The starting design is a 125-residue nanobody modelled against tetraacyldisaccharide 4'-kinase from Gammaproteobacteria, possibly a single domain of the enzyme. Every structure and binding outcome described here is a computational prediction, not a measurement. Residues are numbered sequentially along each chain, not by an antibody scheme.

Target: MVGNLTAGGNGKTPVVVWLVEQLQQRGIRVGVVSRGYGGKAESYPLLLSADTTTAQAGDEPVLIYQRTDAPVAVSPVRSDAVKAILA

Starting design: DVQLVESGGGLVNPGGSLRLSCAASGRDFGRLDIGWFRQAPGKEREFVVAISSDGGTYDAVSLEGRFTISRDNAKNTVYLQINSLRPEDTAVYYCASVIPIIDLGGEERFEVHYWGQGTLVTVSS

Backbone model:
């Protein structure tokens, strides 16, 4: 049984990529944060780089980073991921 | 640190226009992204418009393009032009140093580094 689609919004990667790209086209710097579901990094927060794997950060954050080059950070604690973006 | 000071608020007739200023002190003004927010009586503070250090702009869809932001880096100042003013635009307007953050488990929101003190705009009814 599929419960619901209570996951409203999570995993909506194409919408996020589109939004990041629209902001970038307007010259707006945008950051992306995530809990990193599906991944396990050696430490958090993890600011993604070209070498970051889906095993470390999860599929969605890596895909967004690769598609957009926007700053992306993951952490189980949201404020730590934001802090990594702002540094 | 950066200090932000708003000015230009006041009483205005419906249909009128008003230009708010946000003067920044401190170094690195040219690297700041600046946003305007407002808080109407009895409501929560809401995003209005932002301008990036590179000049890109982003506005709240519900405002129908009546709010135009610009910056003058020589004067360390950001301007908010408000046209076709309506009574519902009555609010305290704040400028802020911001960065937009998209949270994959949630909604886009701006993270604020520094807030200004606010300037009151009253549109008579």
């Amino acid at each position: 049984m599929v419960g619901n689609l209570t996951a409203g919004g999570n995993g909506k990667t194409p919408v996020v990529v589109w939004l990041v790209e629209q902001l970038q086209q307007r010259g707006i710097r945008v950051g992306v944060v995530s809990r990193g579901y599906g991944g396990k990094a050696e430490s958090y927060p993890l600011l993604l780089s070209a070498d970051t794997t889906t095993a470390q950060a999860g599929d969605e954050p890596v895909l967004i980073y690769q598609r957009t080059d926007a700053p992306v950070a993951v952490s189980p604690v949201r404020s730590d991921a934001v802090k990594a973006i702002l540094a | 640190d950066v200090q932000l000071v708003e000015s230009g608020g006041g009483l205005v007739n419906p249909g009128g226009s008003l230009r708010l200023s946000c003067a920044a002190s401190g170094r690195d003004f040219g690297r700041l992204d600046i946003g305007w927010f407002r808080q109407a009586p009895g409501k929560e503070r809401e995003f209005v418009v932002a301008i990036s250090s590179d000049g890109g702009t982003y506005d709240a869809v519900s405002l129908e393009g009546r709010f135009t932001i610009s910056r003058d880096n020589a004067k360390n100042t950001v301007y908010l032009q408000i046209n076709s003013l309506r009574p519902e635009d009555t609010a305290v307007y704040y400028c802020a140093s911001v960065i937009p953050i998209i949270d994959l488990g949630g909604e886009e929101r701006f993270e604020v580094h520094y807030w200004g003190q606010g300037t009151l705009v009253t549109v008579s009814s």

The nanobody engages mainly through CDR3, whose residues Pro100, Ile102 and Leu104 form backbone hydrogen bonds with Gly31 and Val33 of a target strand. Their side chains pack against that strand and its surroundings, including target Leu19, Ile28 and Ile64. Binder Ile99 and His113 rest on target Leu86. Binder Asp103 and Glu111 form salt bridges with target Arg78, which also lies near the like-charged binder Arg109. The working design, the best so far, is the parent and comparator of each new design.

I99T+P100D is predicted to be damaging. The model cannot place this design reliably. Ile99 and Pro100 originally pack on target Leu86 and Ile28 to Val30, largely nonpolar surfaces that may suit polar replacements poorly.

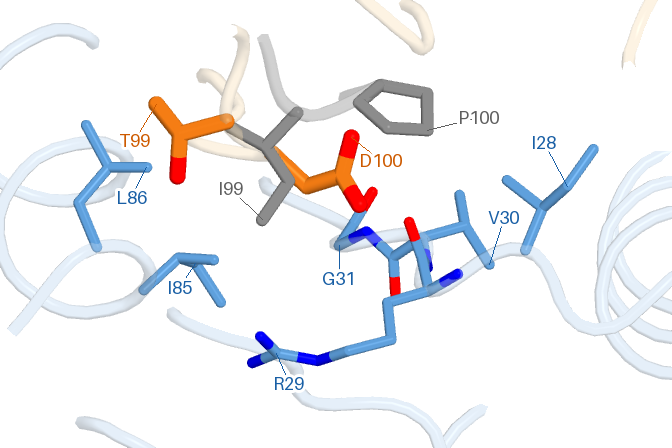
I99T+P100D overlaid on the earlier pose near target Ile28 to Gly31 and Leu86, with old side chains gray, new ones orange and target residues blue. In every panel, a dashed line is a polar contact in that particular model; some don't hold up in repeat predictions, and the text doesn't count them.

I99S+D103L also gives a predicted loss. Its placement is again uncertain. Serine offers less surface to target Leu86, and leucine cannot form a salt bridge with target Arg78, so either could be responsible.

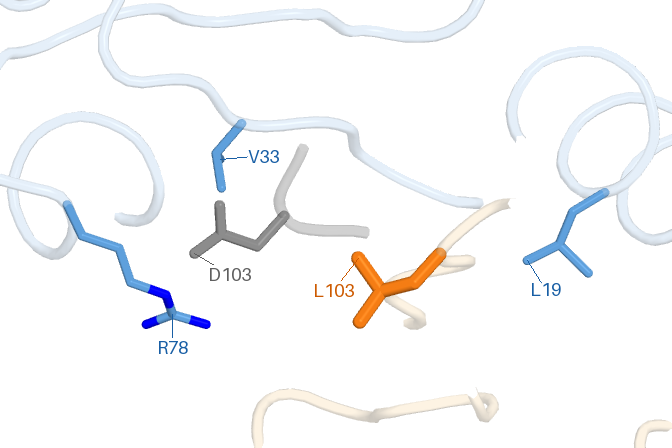
D103L overlaid on the earlier pose near target Leu19, Val33 and Arg78.

G56V+I102V is predicted to be tolerated. Val56 in CDR2 grazes target Arg26 and Ile28. Val102 gives up packing on target Leu19 and Val30 but keeps the backbone hydrogen bonds, which may matter more here.

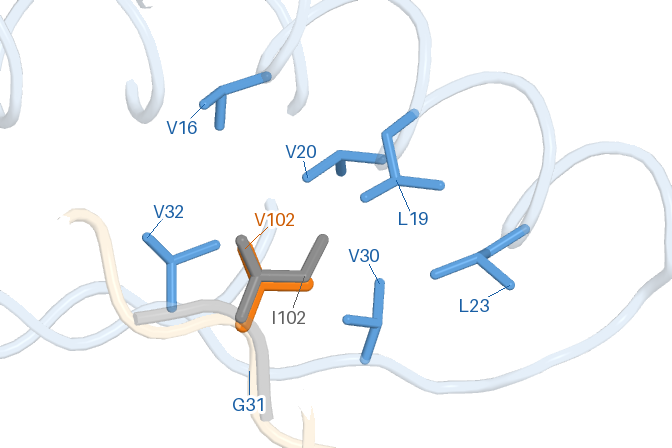
I102V near target Leu19 and Val30 to Val32.

With Y58L+G105S, predicted affinity is about the same. Neither original residue makes substantial target contact, but the new design has no dependable pose, which limits interpretation.

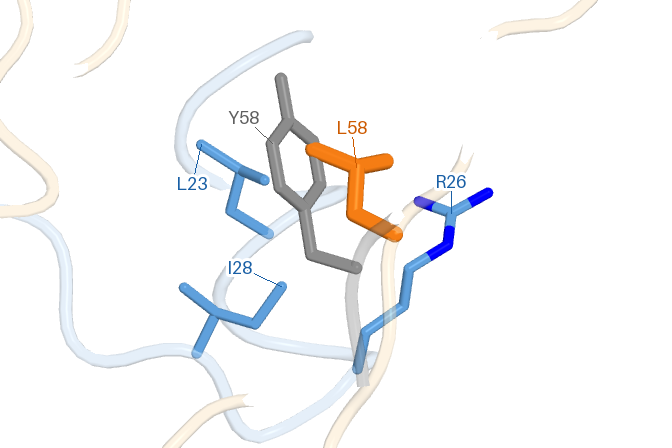
Y58L near target Leu23, Arg26 and Ile28.

Predicted affinity falls with I101L+I102D. No reliable binding mode emerges. Both isoleucines lie along the target strand, and aspartate plausibly incurs a cost by bringing charge toward target Leu19 and Val30, although the mutations are not separated.

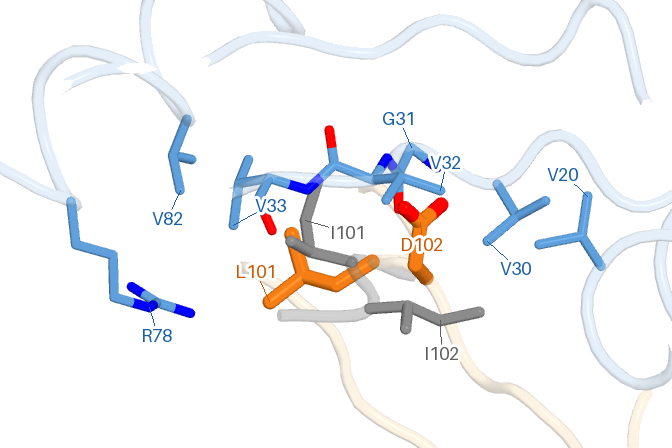
I101L+I102D overlaid on the earlier pose near target Val30 to Val33.

I99V+E108Q leaves predicted affinity essentially unchanged. Val99 still packs on target Leu86, and Gln108 settles against target Leu19, which glutamate only brushes. Binder Arg31 gains a backbone hydrogen bond to target Arg29, without evident benefit.

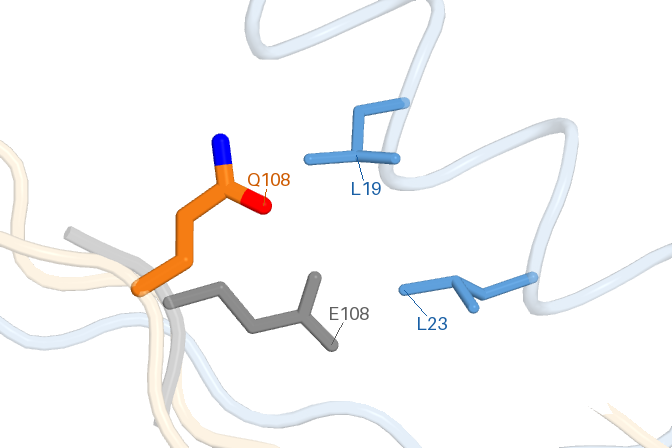
E108Q near target Leu19 and Leu23.

D54L+P100L produces a large predicted gain. Leu54 packs on target Gly27, which aspartate scarcely reaches. Leu100 keeps the backbone bond to target Gly31 and shifts its packing from target Ile28 to Val30 onto the helix residue Leu23. Binder Arg31 and Ser53 gain hydrogen bonds to target Arg29. Better nonpolar packing may explain the gain, and leucine also supplies the backbone NH that proline lacks. Both mutations enter the working design.

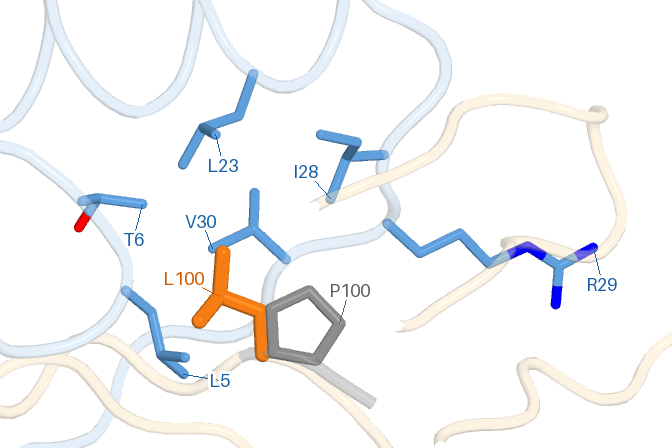
P100L near target Leu23 and Ile28 to Val30.

For L54F+G106E, predicted affinity is lower. Phe54 still packs on target Gly27, but the bond from binder Ser53 to target Arg29 disappears. Glu106 forms a salt bridge with target Arg78 while binder Glu111 loses its own, suggesting that the new acid merely displaces an existing partner.

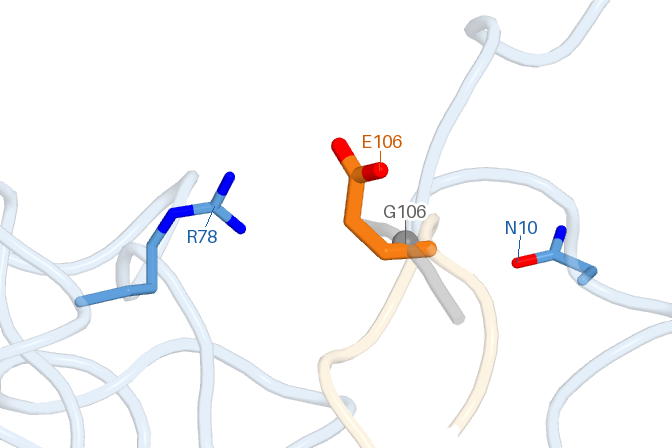
G106E near target Asn10 and Arg78.

S52V+D103S is predicted to be neutral. Val52 trades a hydrogen bond to the backbone of target Gly27 for packing on target Ile28. Ser103 replaces the salt bridge to target Arg78 with a hydrogen bond, so a charge appears dispensable at this position.

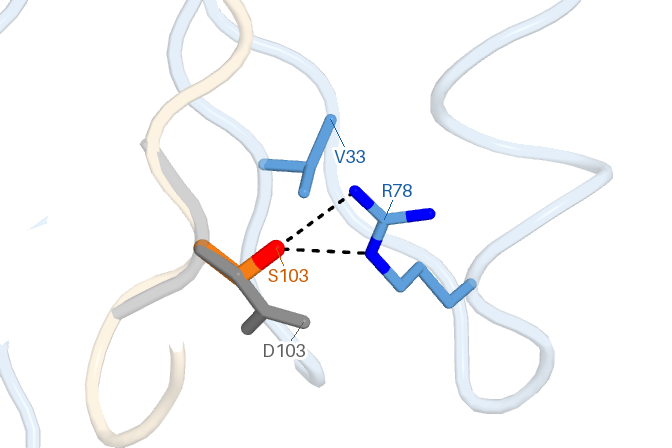
D103S near target Val33 and Arg78.

R31K+G106F brings a predicted loss. Lys31 in CDR1 makes only marginal contact with target Arg29 and lacks the former backbone hydrogen bond. Phe106, like glycine, finds no steady partner, so it may add exposed hydrophobic surface for no return.

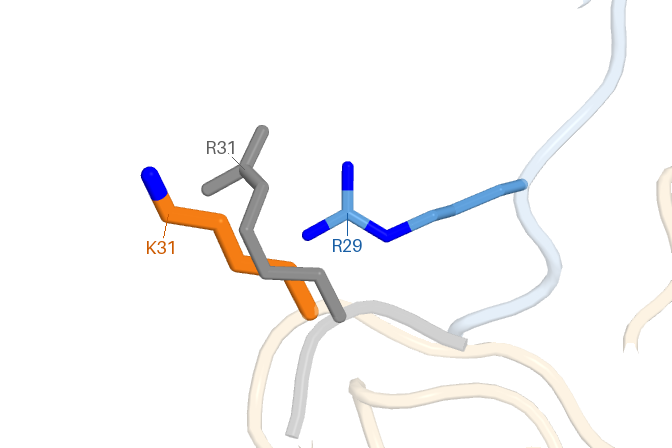
R31K near target Arg29.

Predicted affinity rises with G105L+H113E. Leu105 packs on target Arg35 and Tyr37, where glycine makes no lasting contact. Glu113 exchanges histidine's packing on target Leu86 for a salt bridge with target Arg29. Binder Asp33 and Ser52 gain hydrogen bonds to the backbone of target Arg29 and Arg26, respectively, while binder Arg31 and Ser53 lose theirs to Arg29. Added packing and charge pairing could both contribute, and both mutations are carried forward.

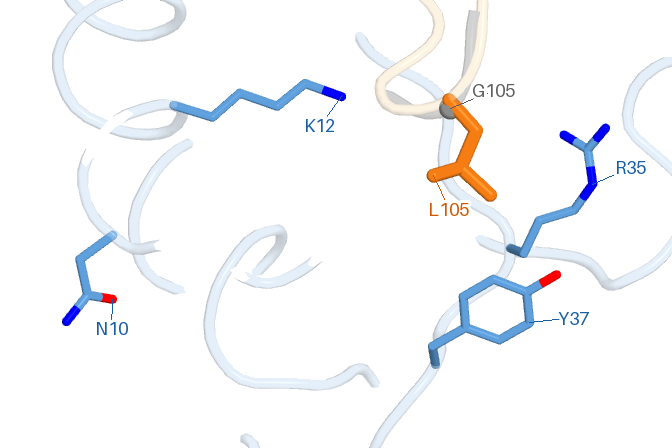
G105L near target Lys12, Arg35 and Tyr37.

L104W+L105W is predicted to be tolerated. Trp104 keeps the backbone bond to target Val33 and packing on target Ser34 and Glu60, but loses target Val16, Val32 and Ile64. Trp105 leaves target Arg35 and Tyr37 and only skims target Lys12. The contacts do not explain why these losses cost so little.

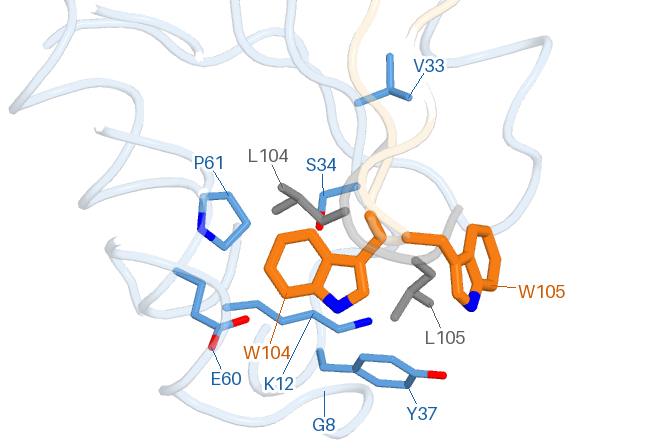
L104W+L105W near target Lys12, Ser34, Tyr37 and Glu60.

S52Q+G56E causes a large predicted loss. Gln52 still packs on target Ile28 but loses serine's hydrogen bond to the target Arg26 backbone and its packing on target Gly27. Glu56 forms no salt bridge with Arg26. Binder Tyr58, Ile99 and Phe110 also lose packing, suggesting that the longer polar side chains unsettle the fit beyond CDR2.

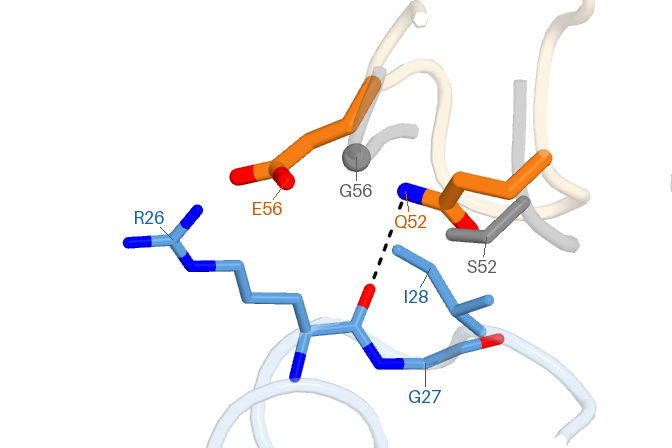
S52Q+G56E near target Arg26, Gly27 and Ile28.

Y58N+L100I is predicted to be damaging. Tyr58 packs on target Leu23 and Ile28 in the working design, whereas Asn58 has no stable contact. Ile100 preserves leucine's packing and backbone bonds, making the missing ring the likelier cause. However, binder Ser52 and Asp103 also lose polar contacts with target Arg26 and Arg78, respectively.

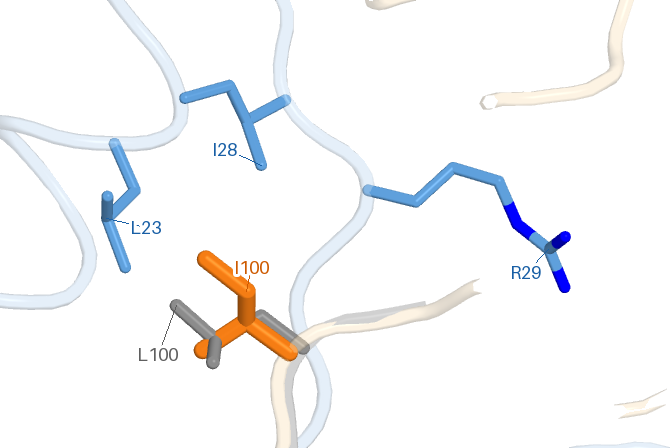
L100I near target Leu23, Ile28 and Arg29.

Predicted affinity is also lower for I99L+L100S. Leu99 reproduces isoleucine's contacts. Ser100 keeps the backbone bonds to target Arg29 and Gly31 but packs on target Val30 instead of Leu23 and Ile28. Serine is probably too small and polar for that patch, which binder Tyr58 also partly vacates.

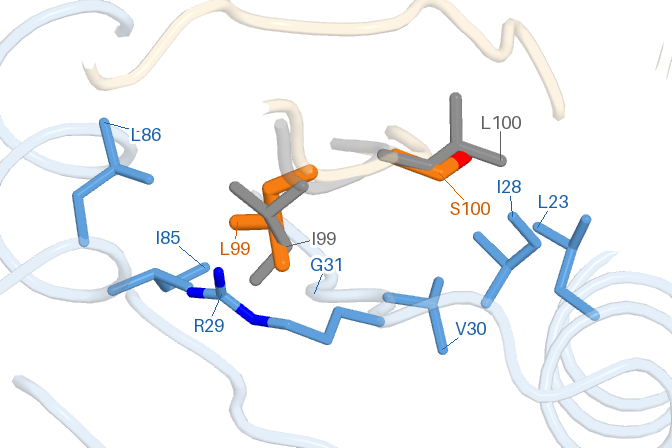
I99L+L100S near target Leu23, Ile28 to Gly31 and Leu86.

I102V+L104M is predicted to be advantageous. Val102 again keeps its backbone bonds while releasing target Leu19 and Val30. Met104 packs on target Ser34, Glu60 and Ile64, but loses target Val16, Val32 and the backbone bond to Val33. Binder Asp33 gains a salt bridge with target Arg29, while binder Asp103 loses its bridge with target Arg78. The new bridge or methionine's flexibility may help, but the contacts do not clearly account for the gain. The working design takes both mutations.

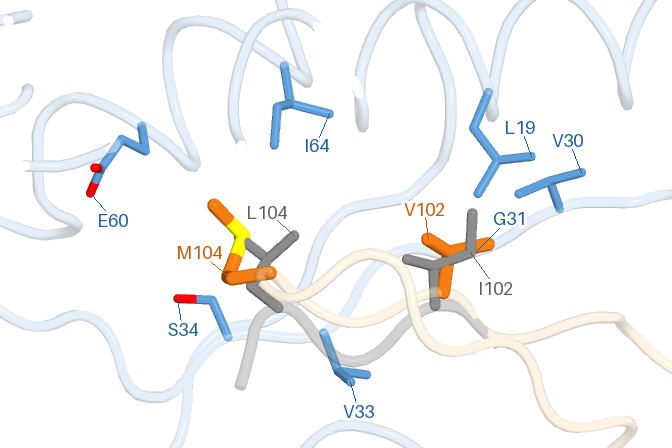
I102V+L104M near target Gly31, Val33, Ser34, Glu60 and Ile64.

G56V+E108Q makes no appreciable difference to predicted affinity. Val56 packs on target Arg26, but binder Thr57 loses its backbone hydrogen bond there, possibly offsetting the added contact. Gln108 packs on target Leu19 just as glutamate does.

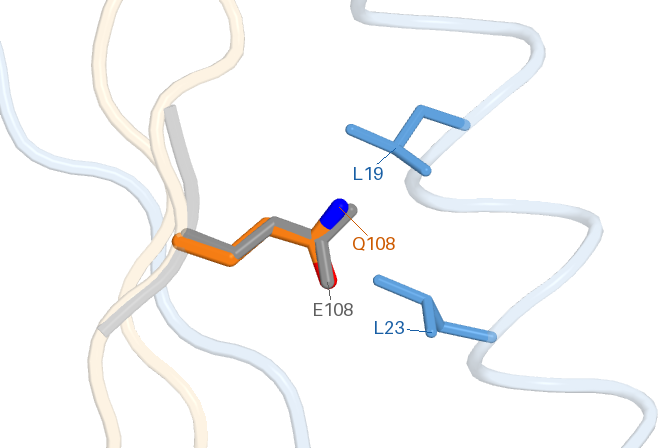
E108Q near target Leu19 and Leu23.

The best design overall carries D54L+P100L+I102V+L104M+G105L+H113E. It has a confidently modelled interface and far higher predicted affinity than the start.

Final design: DVQLVESGGGLVNPGGSLRLSCAASGRDFGRLDIGWFRQAPGKEREFVVAISSLGGTYDAVSLEGRFTISRDNAKNTVYLQINSLRPEDTAVYYCASVILIVDMLGEERFEVEYWGQGTLVTVSS

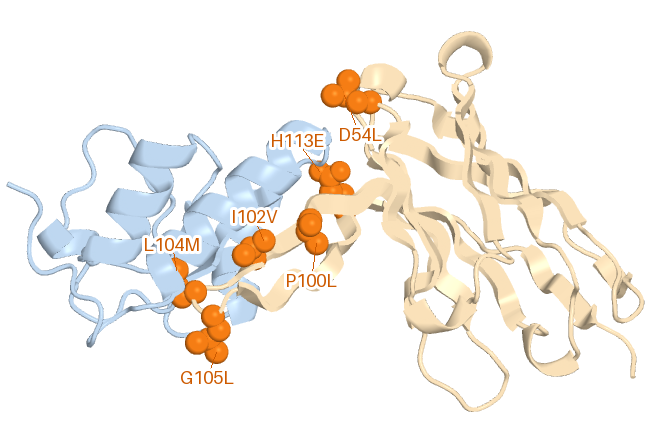
The whole final complex, with the target pale blue, the binder pale orange and side chains that differ from the start as orange spheres.

For this target, the predictions favor a CDR3 whose positions 100 and 102 pair through the backbone with target Arg29, Gly31 and Val33. Nonpolar side chains are preferred along it: Ile99 against target Val30 and Leu86, Leu100 against target Leu23 and Ile28, Ile101 against target Val33, Val82 and Ile85, valine at 102, and Met104 against target Ile64. In CDR2, they favor a small residue at 52, leucine at 54 and tyrosine at 58, covering target Arg26 to Ile28. Binder acids at 33 and 113 complement target Arg29, and one at 111 complements target Arg78.

Positions 103, 105 and 108 appear more permissive. The predictions disfavor polar replacements at 99, 100 and 102, long polar side chains at 52 and 56 together, a small polar residue at 58, and glutamate or phenylalanine at 106. Because every design changes two residues, these individual preferences remain inferences.